Designing a minibinder for dynein light chain

The target is dynein light chain from Vitrella brassicaformis.

Target sequence: MAVRPIPNELKKQMQRAVIKHTDMNSELQTEVVDVVIGGIDKHAGASGVNLENASRLIKDTLDKQYGAQWHCVLGEGFSFDITAQDGSLMYCFYQGNLAILVFKC

Starting binder sequence: DNNPKLVVFMSDLPLSDDPEENERLKEAVLEFVAALLRSLGFSEADLERYARAFEALMAGEEDGEETVTFTNEKRRLIITTRKRRLRSRSQ

All structures and binding outcomes here are computed predictions, not measurements.

Q: Does the binder mutation F9->Y impair binding to the target?

A: Yes, predicted binding is severely impaired. F9, on the binder's first strand, rests against target H71 and V73. The added hydroxyl may be unwelcome there, but this candidate cannot be placed reliably, so its contacts offer no explanation. The starting binder remains the parent sequence, the best so far.

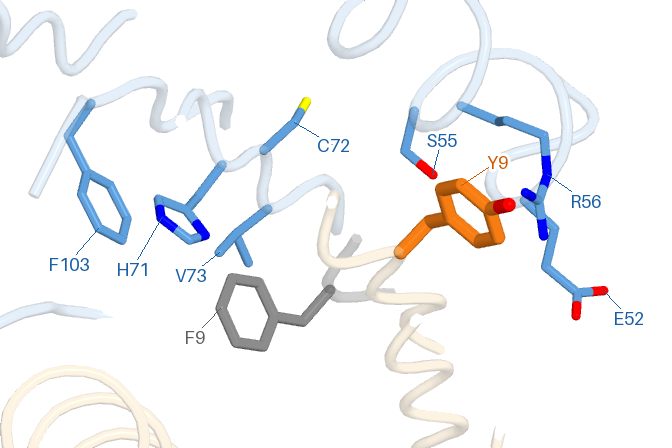
F9->Y overlaid on the parent's pose, with the old side chain gray, the new one orange, and target residues including H71, V73 and F103 blue. Each close-up shows one of several predicted models, with close polar atoms joined by dashes; only those that persist from model to model count as bonds in the text.

Q: Does D12->S weaken or strengthen binding?

A: It strengthens predicted binding. On the first strand, D12 forms a salt bridge with target K59 but lies near the negative target D63. Serine hydrogen-bonds to that lysine instead, probably keeping a useful contact without the repulsion. This candidate becomes the parent sequence.

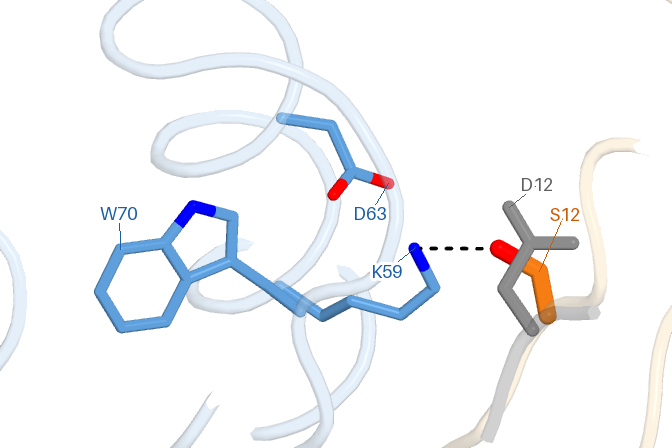
D12->S beside target K59, D63 and W70.

Q: Are P14->L and A35->R likely to make the binder stickier?

A: Yes, it is predicted to be stickier, and both mutations carry forward. P14 touches target A68 and Q69, while leucine keeps only the latter. On the first helix, A35 hardly reaches target D81, whereas the longer arginine hydrogen-bonds to its backbone. Binder S12 also gains a hydrogen bond to target Q69. Neither mutation can be credited alone.

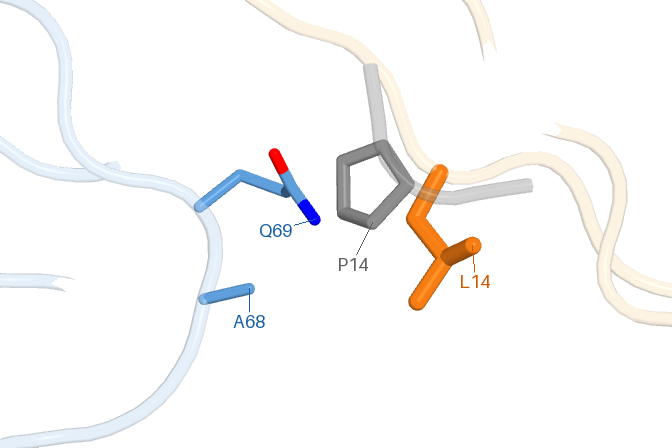
P14->L beside target A68 and Q69.

Q: What do F9->Y, M10->H and L25->R do to the interaction?

A: They greatly loosen the modelled interaction, so the parent sequence stays. Y9 hydrogen-bonds to target H71 but loses target F103, H10 gives up methionine's contact with target K59, and R25 reaches target Q69. Each swaps a hydrophobic side chain for a more polar one, though this candidate cannot apportion the damage.

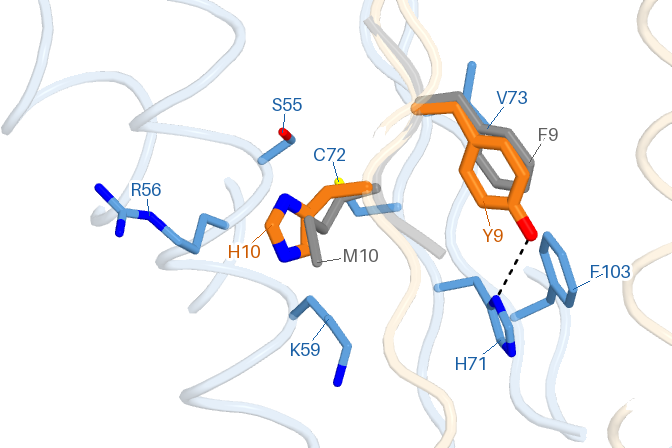
M10->H and F9->Y with target S55, R56, K59, H71, V73 and F103.

Q: Should I worry that L25->R alone might hurt binding?

A: Yes, binding is predicted to worsen, and the mutation is dropped. L25, on the first helix, only grazes target C105. Arginine lies against target Q69, which loses its hydrogen bond to binder S12 and gains one to the backbone of binder L14. That exchange may be unfavorable.

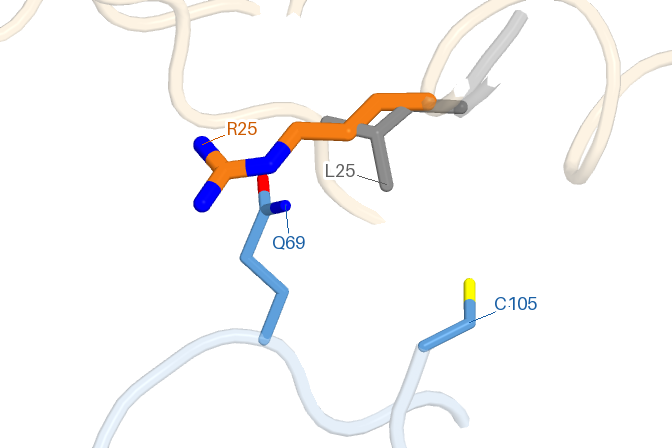
L25->R with target Q69 and C105.

Q: Does the M10->H candidate still hold the target as well as the parent sequence?

A: No, its predicted hold is much weaker, so methionine stays. M10 lies along S55, R56 and K59 of the target helix. Histidine keeps the backbone bond to target C72 and adds hydrogen bonds to target S55 and R56, but loses the lysine contact. A polar ring seems a poor substitute for a flexible hydrophobic chain.

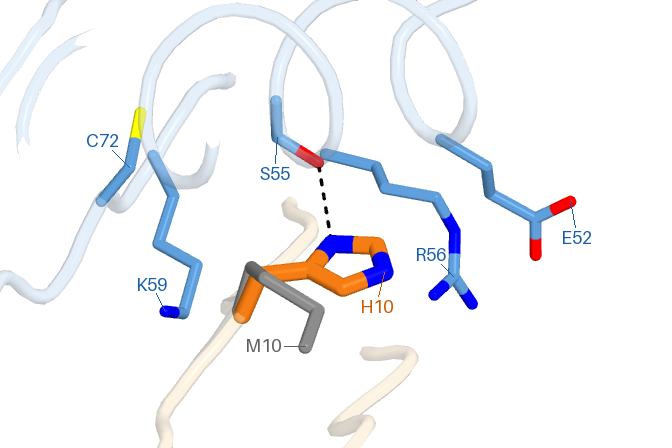
M10->H among target E52, S55, R56, K59 and C72.

Q: Do K5->P, F9->Y and M10->H together impair binding?

A: Yes, computed binding falls sharply, and none is kept. P5 sits against target E76, which K5 only brushes in the parent sequence. Y9 and H10 again lose target F103 and K59, respectively. Each of those two is very damaging alone, so proline's own effect is unknown.

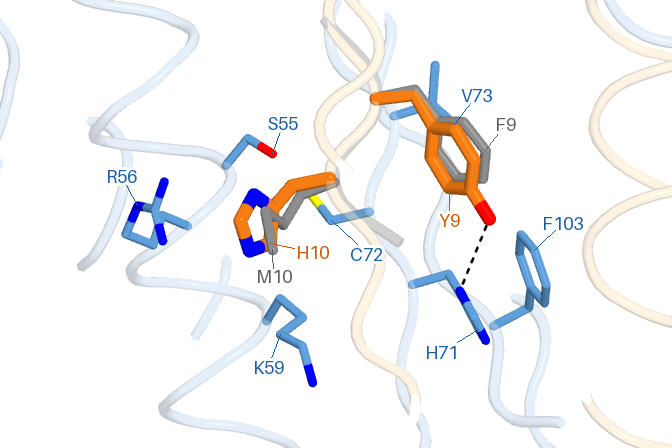
M10->H and F9->Y near target S55, R56, K59, H71 and V73.

Q: Does pairing M10->H with L25->R weaken or strengthen binding?

A: It markedly weakens predicted binding and is discarded. R25 again meets target Q69, which loses its bond to binder S12. This time H10 touches target S55, R56 and K59 just as methionine does, so histidine's cost probably reflects its chemistry or shape more than any one missing contact.

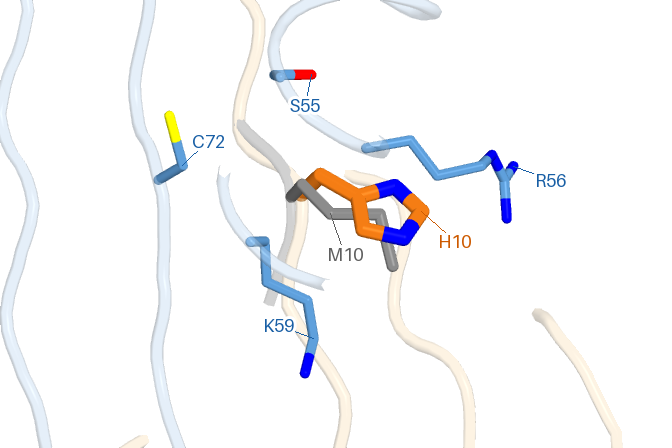
M10->H with target S55, R56, K59 and C72.

Q: Are M10->V and L14->P likely to make the binder stickier?

A: No, it is expected to be far less sticky, and the parent sequence stands. Valine is hydrophobic but short, reaching target S55 and R56 without K59. Proline, like leucine, touches target Q69. Position 10 may need length as well as hydrophobicity, although the proline could share the blame.

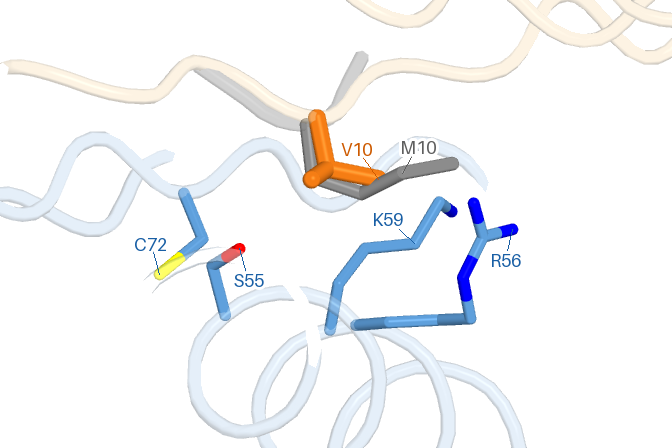
M10->V with target S55, R56, K59 and C72.

Q: What do V7->G and L14->I do to the interaction?

A: They loosen it considerably in the prediction, and neither is retained. V7 nestles against target F78, while glycine merely skims target L74 and G75. I14 contacts target A68 and Q69. Glycine is the likelier culprit, since it removes packing and tends to destabilize strands, but it is not tested alone.

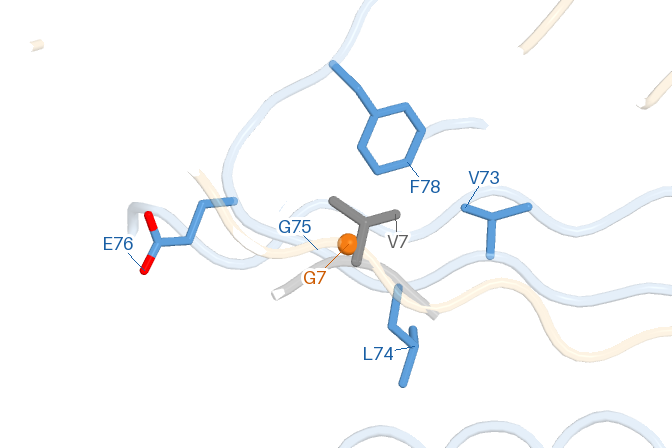
V7->G near target V73, L74, G75, E76 and F78.

Q: Should I worry about combining E65->D and R75->W?

A: Yes, binding is predicted to worsen, so both are left behind. E65, on the binder's second strand, forms a salt bridge with target R56 that the shorter aspartate does not keep. On the third strand, tryptophan trades arginine's hydrogen bond to the target G77 backbone for contact with target F78. Either lost polar link could matter.

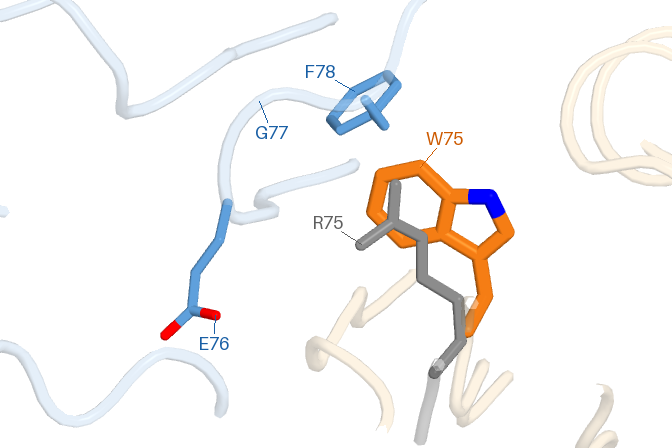
R75->W beside target E76, G77 and F78.

Q: Does the V7->W candidate hold on as well as before?

A: No, it is modelled to hold on far less well, and valine stays. Tryptophan leaves target F78 and spreads over target V73, L74, G75, F80 and A99. Meanwhile, binder S12 and R35 lose their hydrogen bonds to target Q69 and D81. The bulky ring may gain its contacts by shifting the rest of the interface.

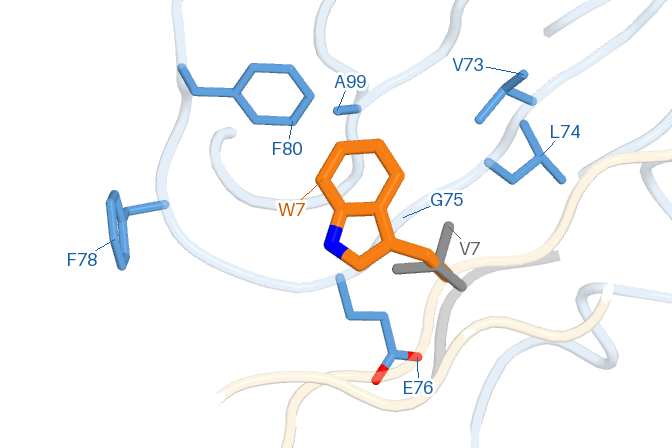
V7->W among target V73, L74, G75, F78, F80 and A99.

Q: Do F9->L, L13->V and R75->H impair binding?

A: No, they improve predicted binding, and this candidate becomes the parent sequence. L9 keeps target V73 but gives up target H71 and F103. Binder position 13 scarcely meets target Q69 either way, and H75 preserves the hydrogen bond to the target G77 backbone. These contacts do not explain the gain, and no single mutation is isolated.

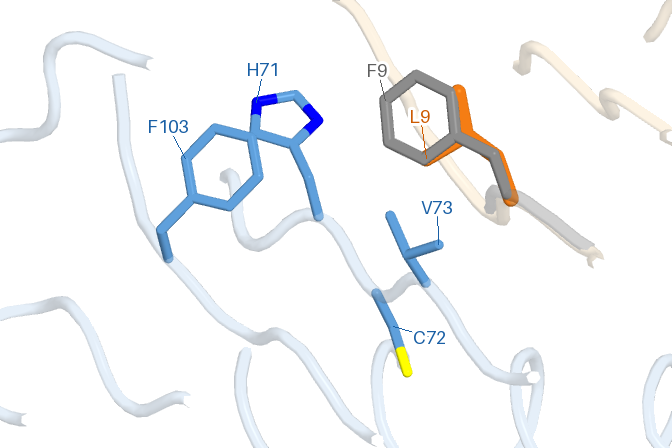
F9->L with target H71, C72, V73 and F103.

Q: Do V8->T, R24->W and R82->P weaken or strengthen binding?

A: They weaken computed binding substantially and are dropped. V8 fits against target L51, E52 and L74; the more polar threonine keeps the backbone bond to target L74 but packs only against target L51. W24 loses arginine's faint contact with target C105. P82 forfeits a salt bridge with target D60 and may distort the binder's third strand. Any of these could contribute.

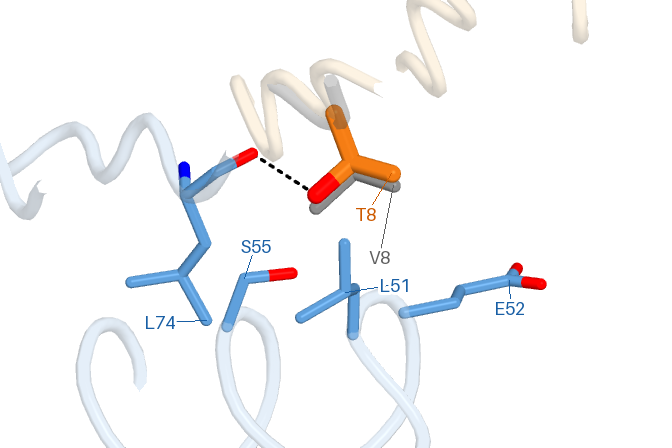
V8->T among target L51, E52, S55 and L74.

Q: Are S11->A and L14->P likely to make the binder stickier?

A: No, it is predicted to be less sticky, leaving the parent sequence unchanged. Alanine touches target H71 but lacks the hydroxyl to hydrogen-bond with it as serine does. P14 meets target A68 and Q69, while binder S12 loses its bond to the latter. The added packing apparently fails to repay the lost bonds.

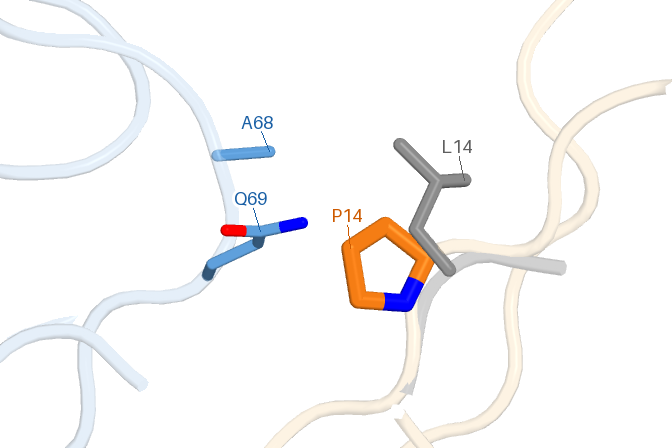
L14->P beside target A68 and Q69.

Q: What do S11->R and A28->L do to the interaction?

A: They loosen the predicted interaction a great deal, and neither carries forward. Arginine leans on target H71 without serine's hydrogen bond. On the first helix, A28 tucks against target C105, whereas leucine finds no lasting contact. One or both sites may have little room for a larger side chain.

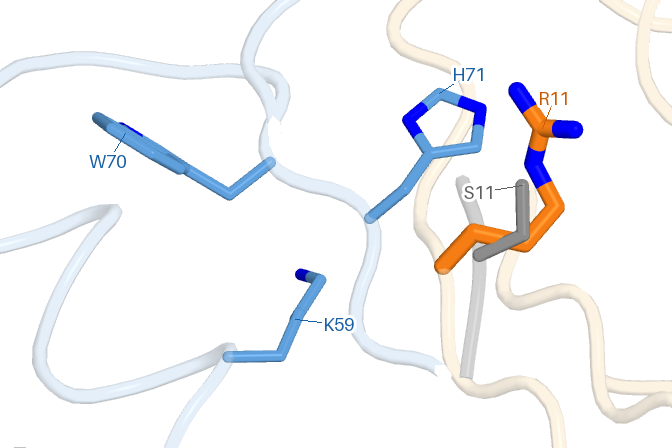
S11->R near target K59, W70 and H71.

Q: Should I worry about S12->L, V13->L and H75->R?

A: Yes, binding is expected to become much worse, so the parent sequence is kept. L12 lies against target K59 but loses serine's hydrogen bonds to target K59 and Q69. L13 still hardly touches the target, and R75 bonds to the backbone of target E76 and G77. Losing serine is a plausible cause, but the other two mutations also undo part of an earlier favorable combination.

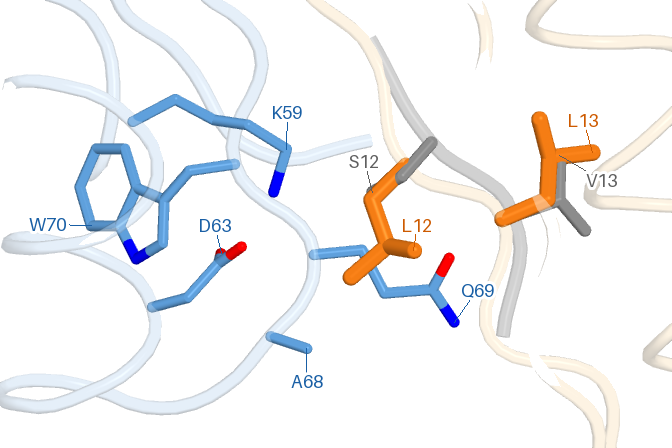
S12->L and V13->L with target K59, D63, A68, Q69 and W70.

Q: Does the candidate with S11->G and L36->W hold on as well as before?

A: No, its modelled hold is far weaker, and it is set aside. Glycine loses the hydrogen bond to target H71. L36, on the first helix, has no stable target contact, while tryptophan reaches target V73 and F80 and bonds to the target S79 backbone. Binder F32 loses target V73, however, and binder L6 loses its backbone bond to target E76. Crowding, a floppier strand or both may be responsible.

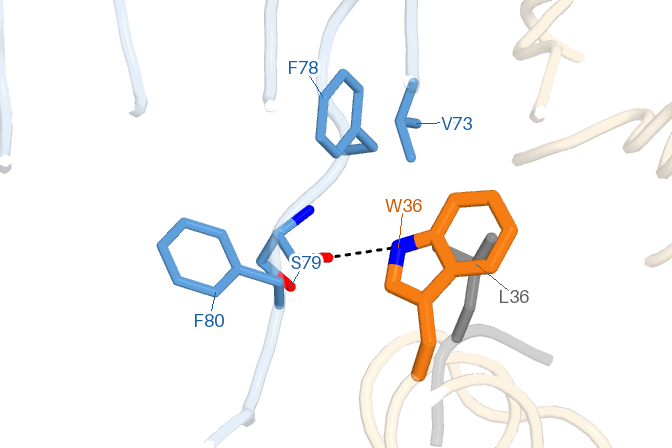
L36->W among target V73, F78, S79 and F80.

The best design overall carries F9->L, D12->S, L13->V, P14->L, A35->R and R75->H. It is predicted to bind far better than the starting binder, with a confidently modelled interface.

Final binder sequence: DNNPKLVVLMSSVLLSDDPEENERLKEAVLEFVARLLRSLGFSEADLERYARAFEALMAGEEDGEETVTFTNEKHRLIITTRKRRLRSRSQ

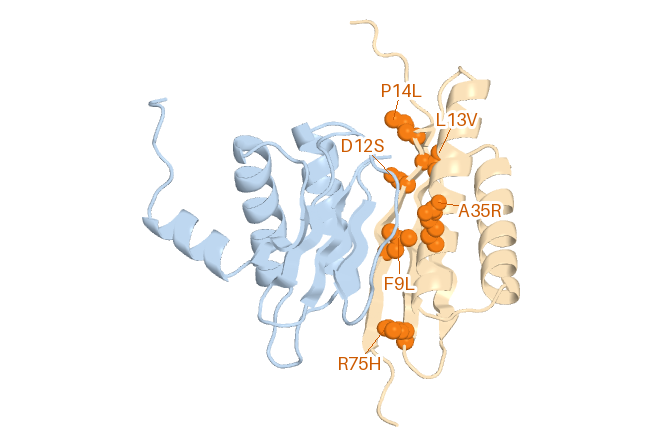
The whole final complex, with the target pale blue, the binder pale orange and side chains that differ from the start as orange spheres.

The predictions favor a binder whose first strand pairs with the target backbone, joining binder L6, V8 and M10 to target E76, L74 and C72. Along that strand they prefer modest hydrophobic side chains at 7 and 8, a nonpolar one such as leucine at 9, and long, flexible methionine at 10. Small, neutral hydrogen-bonding serines suit 11 and 12, and leucine is retained at 14. The evidence is most direct at 7, 9, 10 and 12, where mutations are tested singly.

Around the strand, the favored design sets small A28 against target C105 and hydrophobic F32 against target V73, I82 and F103. Binder R35, E65 and R82 form salt bridges with target D81, R56 and D60, and binder H75 bonds to the target G77 backbone. In the binder, the predictions argue against tryptophan at 7, tyrosine at 9, histidine at 10, aspartate at 12 and arginine at 25, and less directly against glycine in the first strand. They give no reason to add bulk merely to touch more of the target.